# Interface mutations in a minibinder against a Bdelloidea LTD domain-containing protein

The target was an LTD domain-containing protein from Bdelloidea.

Target sequence: MFTLFNASDIFLVTTTPTQILSLLHIISDIAFERIDPQGNFIVIENAGSIGKDQDMTNWSIRRKIDSKDYIVYKFPDNFVLQSRSRVYVLSGIGRKSSFVHREALVADNIPTWDTGTNMCTRLLDANGDEKALFNQKYK

Starting minibinder: MSRAELEEQLRRVLSAIETLKRHRDRAEYSTQRYSRLAAQNAGLARNVSPGYRPFAEYDANDAKFYANTYNNLSAQIRALERMAAELRRQLAQ

The two are predicted to dock like this:
């Protein structure tokens, strides 16, 4: 009998060369695609079919690093993440990188997305419901 | 488990498969795009300036990242397809 059938049961488990265990919950077409291990950016993808664009008004990213205060980013009003596209959300240090020519938003109030031992990053919709989750643990 | 419960579980698994396939298709496209960009920048490094070499390396690393994403998603899709097949067998009894 299968036990993986609720919204949080589908996991993409990855390791990096530094042995960080990452648990990516793919709940919907809107998902975290990658989180830069140096704190420069977070990438969100909309894998939806043509016409399934997502208005991200009042959506937010909440990132918890160990016992530190939450890092919070609120998407701009009327930002739409088009189907079959991605967006980089750059921190202050990320703005300086060669990927500045990619589709990007700049989180003006976030100097770095930071790094640590236990990292939990959530994407919340306008109602505060979790739409994406990325857990990371450094071994 | 009742027939209704098995049918709901099958529906959820099939939906998850379709969602993961869309993400896999995106990873495949990104692999191809960054492979092309890496080749373009490698050509510029040879023909215009060695300063293009780091950009070719960045693009090649991105292509590798997305190829790995593709492989991980493919493995998860196969696992879910096995679950769907088992649920179909139980419903056929």
């Amino acid at each position: 009998m299968f036990t993986l059938f609720n919204a949080s049961d589908i996991f993409l488990v990855t390791t990096t060369p530094t042995q960080i265990l990452s648990l990516l919950h793919i709940i919907s077409d809107i998902a975290f695609e990658r989180i830069d291990p140096q704190g420069n950016f977070i990438v969100i993808e909309n894998a939806g079919s043509i016409g399934k664009d997502q208005d991200m008004t009042n959506w937010s990213i909440r990132r918890k690093i160990d016992s530190k205060d939450y890092i919070v980013y609120k998407f701009p009003d009327n930002f739409v993440l088009q189907s079959r596209s991605r967006v980089y959300v750059l921190s202050g240090i990320g703005r300086k990188s060669s990927f500045v020519h990619r589709e990007a938003l700049v989180a003006d109030n976030i100097p770095t997305w930071d790094t640590g031992t236990n990292m939990c990053t959530r994407l919340l919709d306008a109602n505060g419901d979790e739409k994406a989750l990325f857990n990371q643990k450094y071994k | 488990m009742s027939r209704a419960e098995l049918e709901e579980q099958l529906r959820r698994v099939l939906s998850a498969i379709e969602t993961l396939k869309r993400h896999r298709d995106r990873a495949e496209y990104s692999t191809q795009r960054y492979s092309r960009l890496a080749a373009q920048n490698a050509g510029l490094a040879r023909n215009v300036s060695p300063g293009y070499r780091p950009f070719a390396e960045y693009d090649a690393n991105d292509a590798k990242f997305y190829a790995n994403t593709y492989n991980n998603l493919s493995a998860q899709i196969r696992a879910l397809e096995r679950m769907a097949a088992e649920l179909r067998r139980q419903l056929a009894q």

Every structure and effect reported here came from computational prediction, not from measurement.

## The polar center of the interface

In round 1, Tyr66Glu in binder helix 2 was computed to be strongly unfavorable relative to the starting design, which served as the template. The tyrosine had rested against target Glu33 and hydrogen-bonded to it. Glutamate formed a salt bridge with target Arg86, but it also placed a negative charge beside Glu33. The binder shifted, and its Ser30 lost a hydrogen bond to Arg86. Repulsion and the missing ring probably outweighed the new ion pair.

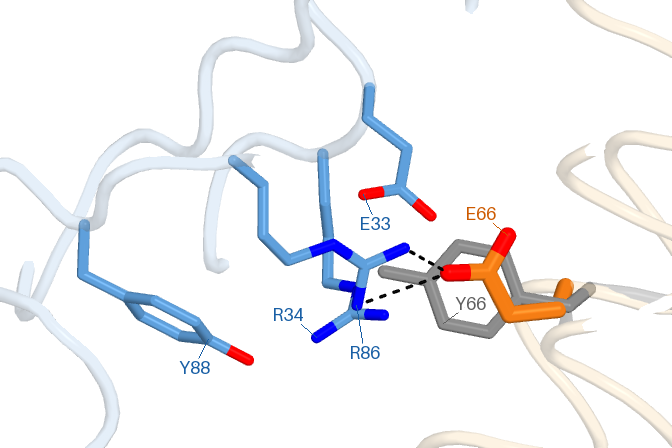
Tyr66Glu near target Glu33, Arg34 and Arg86, with the old side chain in gray, the new one in orange and target residues in blue. Dashes in these pictures mark polar contacts in a single prediction; the text follows the consensus of the predictions, so the two can differ.

Predicted affinity decreased sharply with His23Asp in round 2. From helix 1, the histidine had hydrogen-bonded to the backbone of target Ser28 and Asp29 and packed against Asp29, Ala31 and Ala47. The variant could not be placed reliably on the target. Aspartate is shorter and negatively charged, so it may have missed those backbone partners while repelling Asp29.

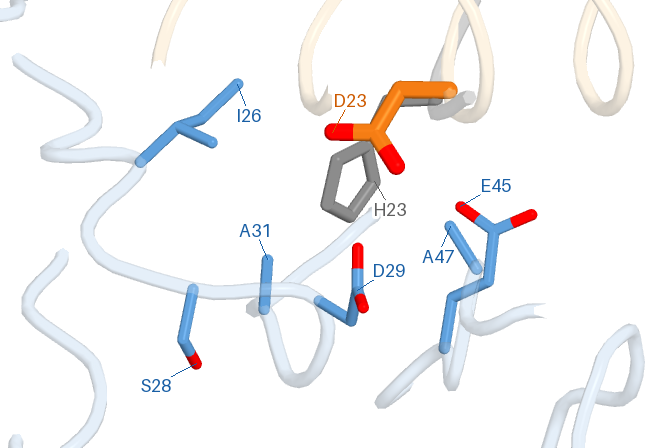
His23Asp overlaid on the template pose, with target Ser28, Asp29, Ala31 and Ala47.

Arg22Leu, in round 3, was predicted to diminish binding greatly. This helix 1 arginine had formed a salt bridge with target Asp29, which leucine cannot do. No dependable binding geometry emerged, but a hydrocarbon side chain would be a poor partner for that carboxylate.

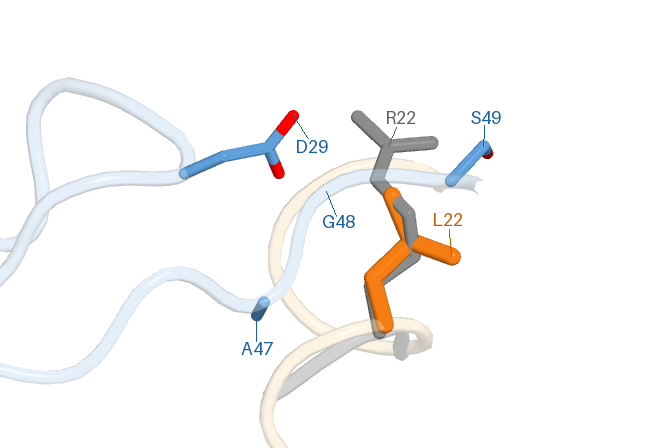
Arg22Leu overlaid on the template pose, with target Asp29, Ala47 and Ser49.

Round 4 combined His23Phe + Ser30Thr in helix 1, and the pair was computed to be highly unfavorable. Phenylalanine kept a ring at position 23 but lacked the nitrogens that had bonded to the target backbone, whereas threonine retained a hydroxyl like the one serine had offered to target Arg86. Chemistry made the histidine the likelier loss, although the complex was uncertain and the two effects were not separated.

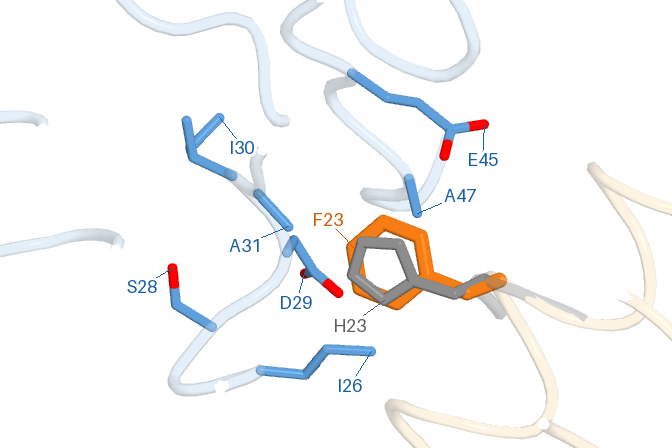
His23Phe overlaid on the template pose, with target Ser28, Asp29, Ala31 and Ala47.

With Arg22His in round 5, predicted affinity decreased steeply, and the binder found no well-defined position. Histidine is polar, but it is shorter than arginine and mostly uncharged at neutral pH. Together with the leucine result, this suggested that pairing with target Asp29 required positive charge, reach or both.

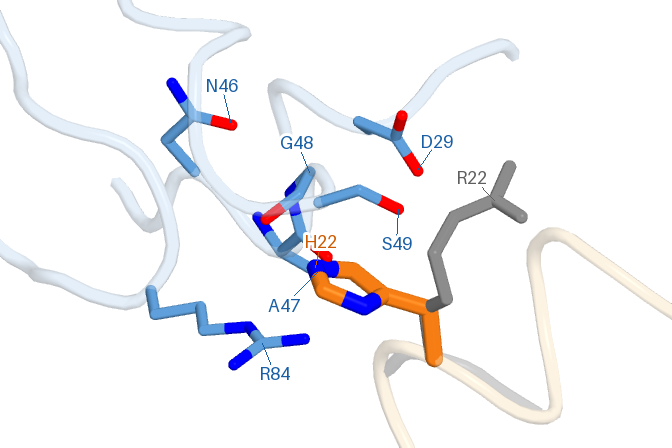
Arg22His overlaid on the template pose, with target Asp29, Ala47 and Ser49.

In round 6, Tyr34Gln + Tyr66Trp was predicted to diminish binding severely. Binder Tyr34, in helix 1, had only grazed target Arg102, while binder Tyr66 had both packed against and bonded to target Glu33. The bulkier indole may have been unable to reproduce that arrangement. Without a trustworthy pose or single mutants, however, the loss could not be assigned to either change.

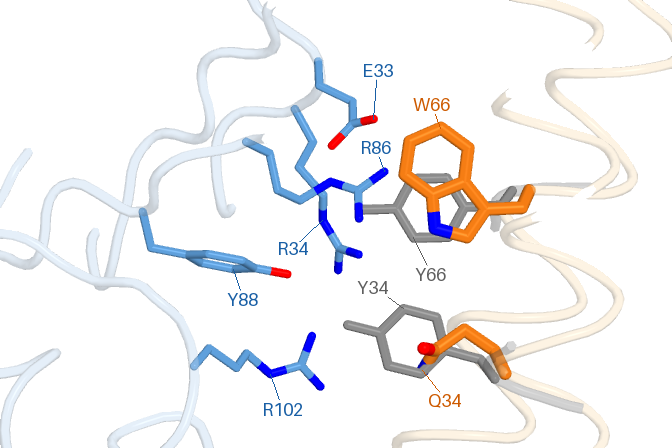
Tyr34Gln + Tyr66Trp overlaid on the template pose, with target Glu33, Arg34, Arg86 and Arg102.

A large decrease in predicted affinity followed Thr19Lys + Arg26Glu in round 7. In helix 1, Thr19 had touched target Ser28. Binder Arg26 had lain against target Glu45, Ala47 and Arg84, forming a salt bridge with Glu45 and a hydrogen bond to the Arg84 backbone. Charge reversal beside Glu45 was a plausible cause, though the longer lysine could also have interfered. The variant's placement was unresolved, and the starting design remained the template.

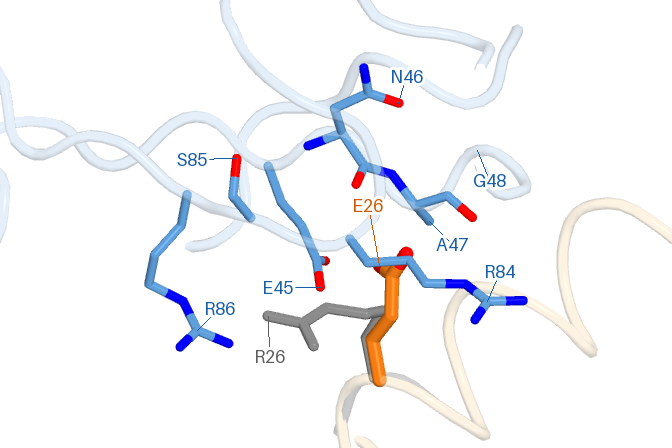
Arg26Glu overlaid on the template pose, with target Glu45, Ala47, Arg84 and Arg86.

## Helix 1 on either side of the center

Tyr29Asp, in round 8, was predicted to boost binding. The tyrosine had made no consistent contact with the target, whereas aspartate formed a salt bridge with target Arg84. The gain probably came from giving that basic side chain a partner without giving up an existing interaction. This variant became the template.

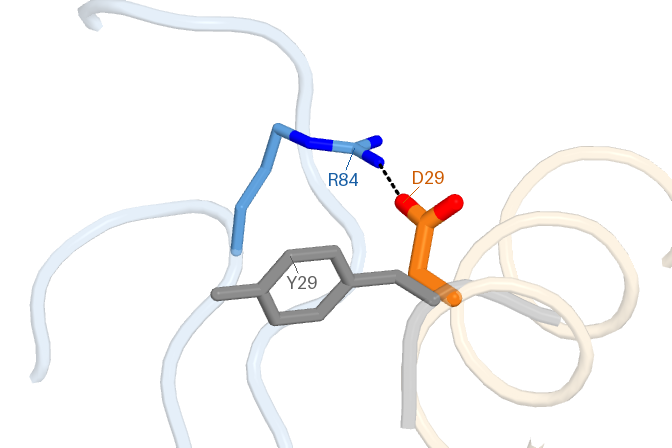
Binder mutation Tyr29Asp beside target Arg84.

In round 9, predicted affinity increased with Arg12Tyr. Arginine had only brushed target Asn6 and Ala7, while tyrosine packed against Leu24 on a target helix. The binder shifted, bringing its Gln9 onto target Leu21 and its Ala16 and Thr19 onto target Ile27, at the expense of contacts with target Ile26 and Leu12. An uncharged side chain with a broad nonpolar surface apparently suited this hydrophobic patch better than arginine did. The mutation was carried forward.

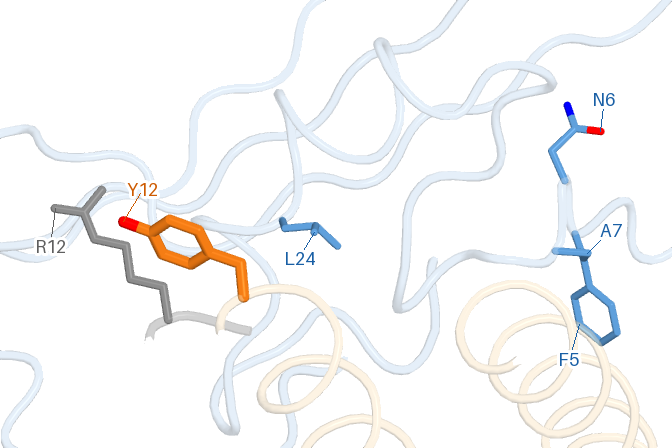
Arg12Tyr with target Phe5, Asn6, Ala7 and Leu24.

Gln9Tyr left predicted affinity essentially unchanged in round 10. Tyrosine lay against target Leu21, as glutamine had. The pose moved so that binder Tyr12 also reached Leu21, but binder Gln76 and Leu80 came away from target Phe11. These changes may have offset each other, and the template kept Gln9.

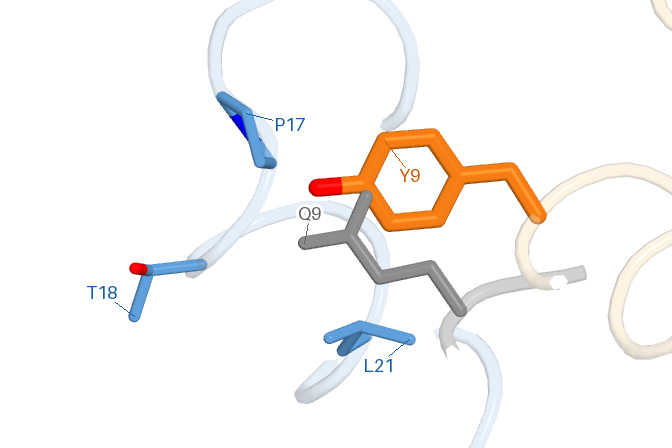
Gln9Tyr with target Pro17, Thr18 and Leu21.

## Helix 2 against the charged strands

Round 11 introduced Phe65Trp + Tyr66Phe, which was computed to be strongly unfavorable. Tryptophan preserved the packing against target Arg34 and extended to Pro37. Phenylalanine at position 66 still touched target Glu33, but it lost the hydrogen bonds that tyrosine made to target Glu33 and Arg86 in this template, along with the packing on Arg86. The missing hydroxyl was a reasonable explanation, consistent with the other replacements of Tyr66, although a penalty from tryptophan could not be excluded. Neither mutation was retained.

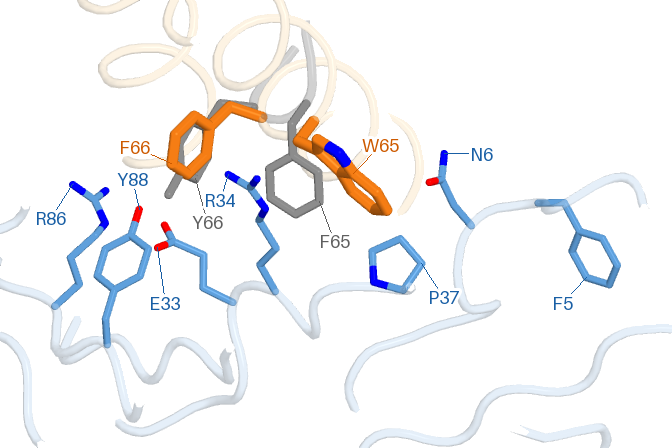
Phe65Trp + Tyr66Phe with target Glu33, Arg34, Pro37 and Arg86.

Asp62Glu + Thr69Arg was predicted to boost binding in round 12. Glutamate maintained the salt bridge from position 62 to target Arg34. Threonine had lacked a stable partner, whereas arginine lay along target Glu33 and formed a salt bridge with target Glu45. The binder also resettled, adding contacts from its Thr19 to target Asp29 and from its His23 to Glu45. A long cation beside two acidic residues offered the clearest rationale, but neither mutation was tested alone. Both entered the template.

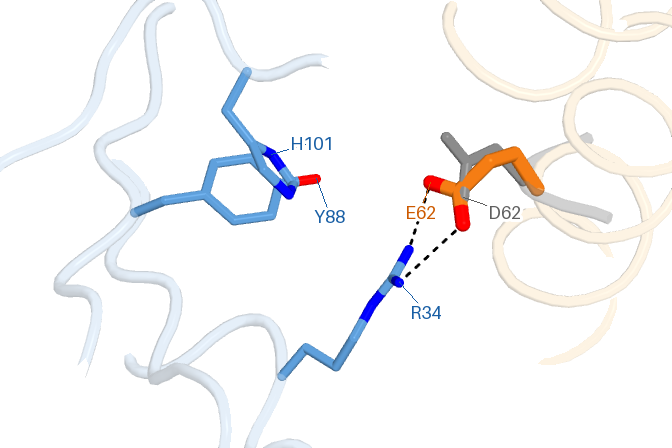
Asp62Glu with target Arg34, Tyr88 and His101.

## The hydrophobic flank and the interface margins

In round 13, predicted affinity decreased with Ala16Asp. The helix 1 alanine had sat against target Ile27, while aspartate found no lasting contact. As the pose changed, binder Thr19 and Leu20 also left Ile27, and binder Leu20 and His23 met target Ile26. A carboxylate was probably harder to accommodate beside isoleucine than a methyl group, so the template's alanine was the better match and stayed.

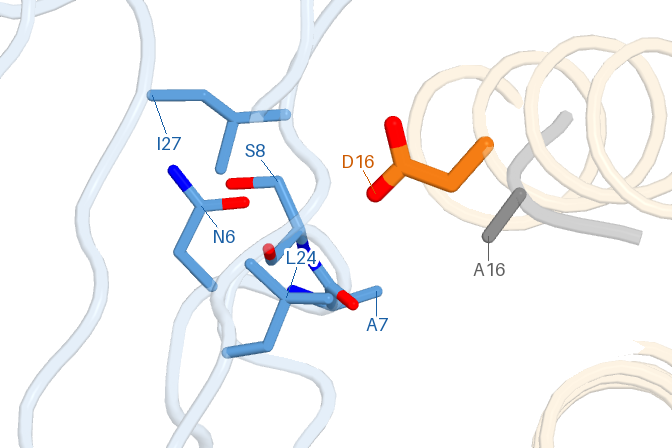
Ala16Asp with target Ala7, Leu24 and Ile27.

Met83Ile, in round 14, was computed to be roughly neutral. This helix 2 methionine had spanned target Pro17, Ile20 and Leu21, whereas the shorter, branched isoleucine reached only Ile20. A smaller hydrophobic contact seemed sufficient here, but it offered no advantage and was not adopted.

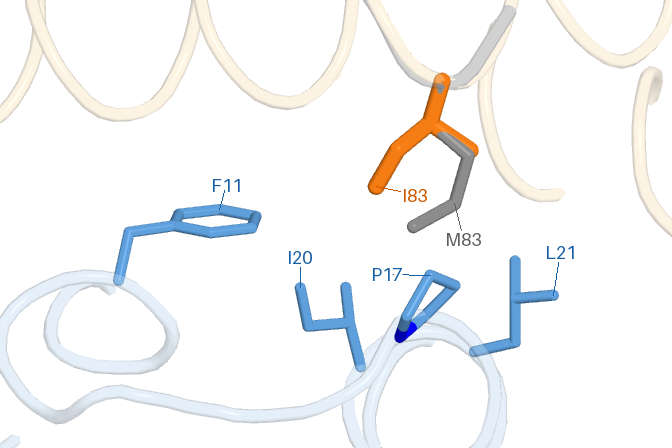
Met83Ile with target Pro17, Ile20 and Leu21.

Predicted affinity held about steady with Ser30Met in round 15. The helix 1 serine's hydrogen bond to target Arg86 disappeared, and methionine made no persistent contact. Binder Arg26 exchanged its packing on target Glu45 and Ala47 for a salt bridge with target Glu33, while binder Val13 and Arg22 gained contacts with target Leu24 and Ala47, respectively. The hydrogen bond thus appeared either dispensable or compensated. The template was unchanged.

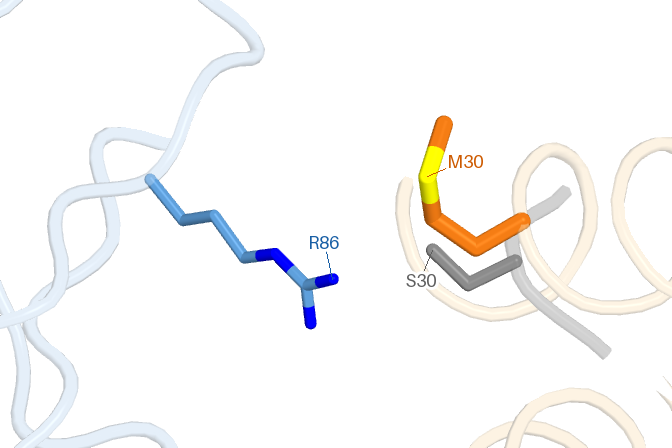
Ser30Met beside target Arg86.

Round 16 tested Tyr12Met, which was predicted neither to boost nor to diminish binding appreciably. Methionine covered target Leu24 as tyrosine had, and elsewhere binder Phe55 gained a contact with target Phe99. The result suggested that position 12 benefited from nonpolar packing and did not specifically need a ring or a hydroxyl. Tyr12 stayed in the template.

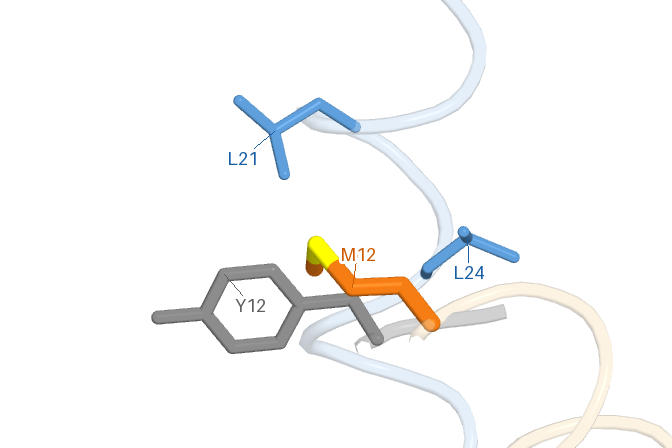
Tyr12Met with target Leu21 and Leu24.

Gln76Met had little effect on predicted affinity in round 17. The helix 2 glutamine had made only glancing contact with target Phe5, while methionine settled against target Ser8, Asp9 and Phe11. The contacts did not explain why this added packing brought no benefit, and the mutation was not carried forward.

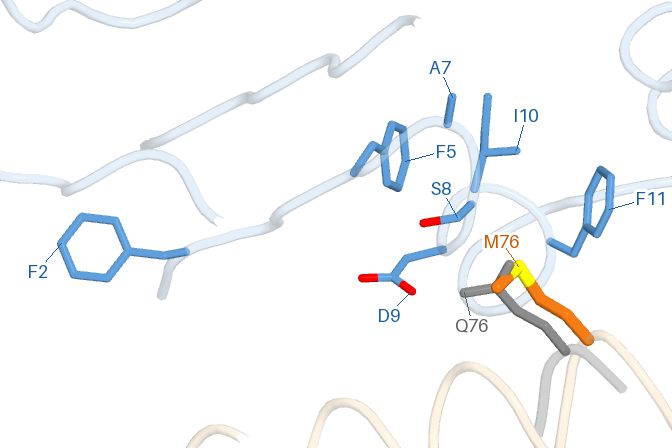
Gln76Met with target Phe5, Ser8, Asp9 and Phe11.

In round 18, Phe65His in helix 2 was computed to be unfavorable. Both rings rested on target Arg34. Elsewhere, binder Phe55 gained a contact with target Phe99, and binder Arg26 lost its packing on target Glu45. The smaller, more polar imidazole probably offered the arginine a poorer surface than the phenyl ring did. The template kept Phe65.

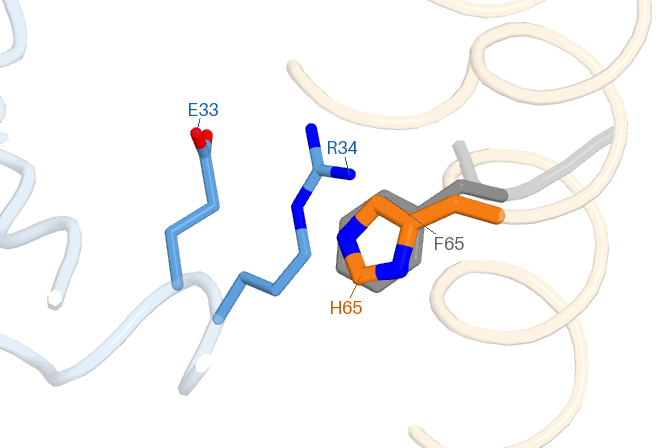
Phe65His with target Glu33 and Arg34.

## The interface as a whole

The best design was the template established in round 12, carrying Arg12Tyr + Tyr29Asp + Asp62Glu + Thr69Arg. Its predicted affinity was much higher than that of the starting design, and its interface was modelled with confidence.

Final minibinder: MSRAELEEQLRYVLSAIETLKRHRDRAEDSTQRYSRLAAQNAGLARNVSPGYRPFAEYDANEAKFYANRYNNLSAQIRALERMAAELRRQLAQ

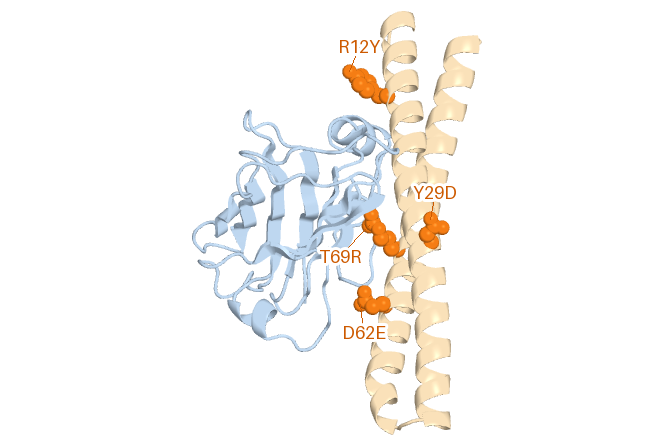
The whole final complex, with the target in pale blue, the binder in pale orange and side chains that differ from the start as orange spheres.

The predictions favored a binder with a closely matched polar center. On helix 1, this meant Arg22 opposite target Asp29, His23 bonded to the backbone of target Ser28 and Asp29, and Arg26 paired with target Glu45. On helix 2, it meant the ring and hydroxyl of Tyr66 against target Glu33, and a phenyl ring at position 65 and an acid at 62 against target Arg34. Binder Arg69 supplied another partner for Glu45. The evidence for positions 26, 62 and 69 came only from paired mutations. An acid at binder position 29 was also favored, although its salt bridge to target Arg84 was not among the final model's main contacts.

Along the hydrophobic flank, the predictions favored uncharged side chains: tyrosine or methionine at binder position 12 against target Leu24, alanine at 16 against target Ile27, and methionine or isoleucine at 83 against target Ile20. The alternatives tried at binder positions 9, 30 and 76 were tolerated without benefit. The changes to avoid, according to the predictions, were placing acids beside the target's carboxylates or its Ile27, removing the positive charge at binder position 22, and exchanging binder His23, Phe65 or Tyr66 for rings of different size or hydrogen-bonding ability.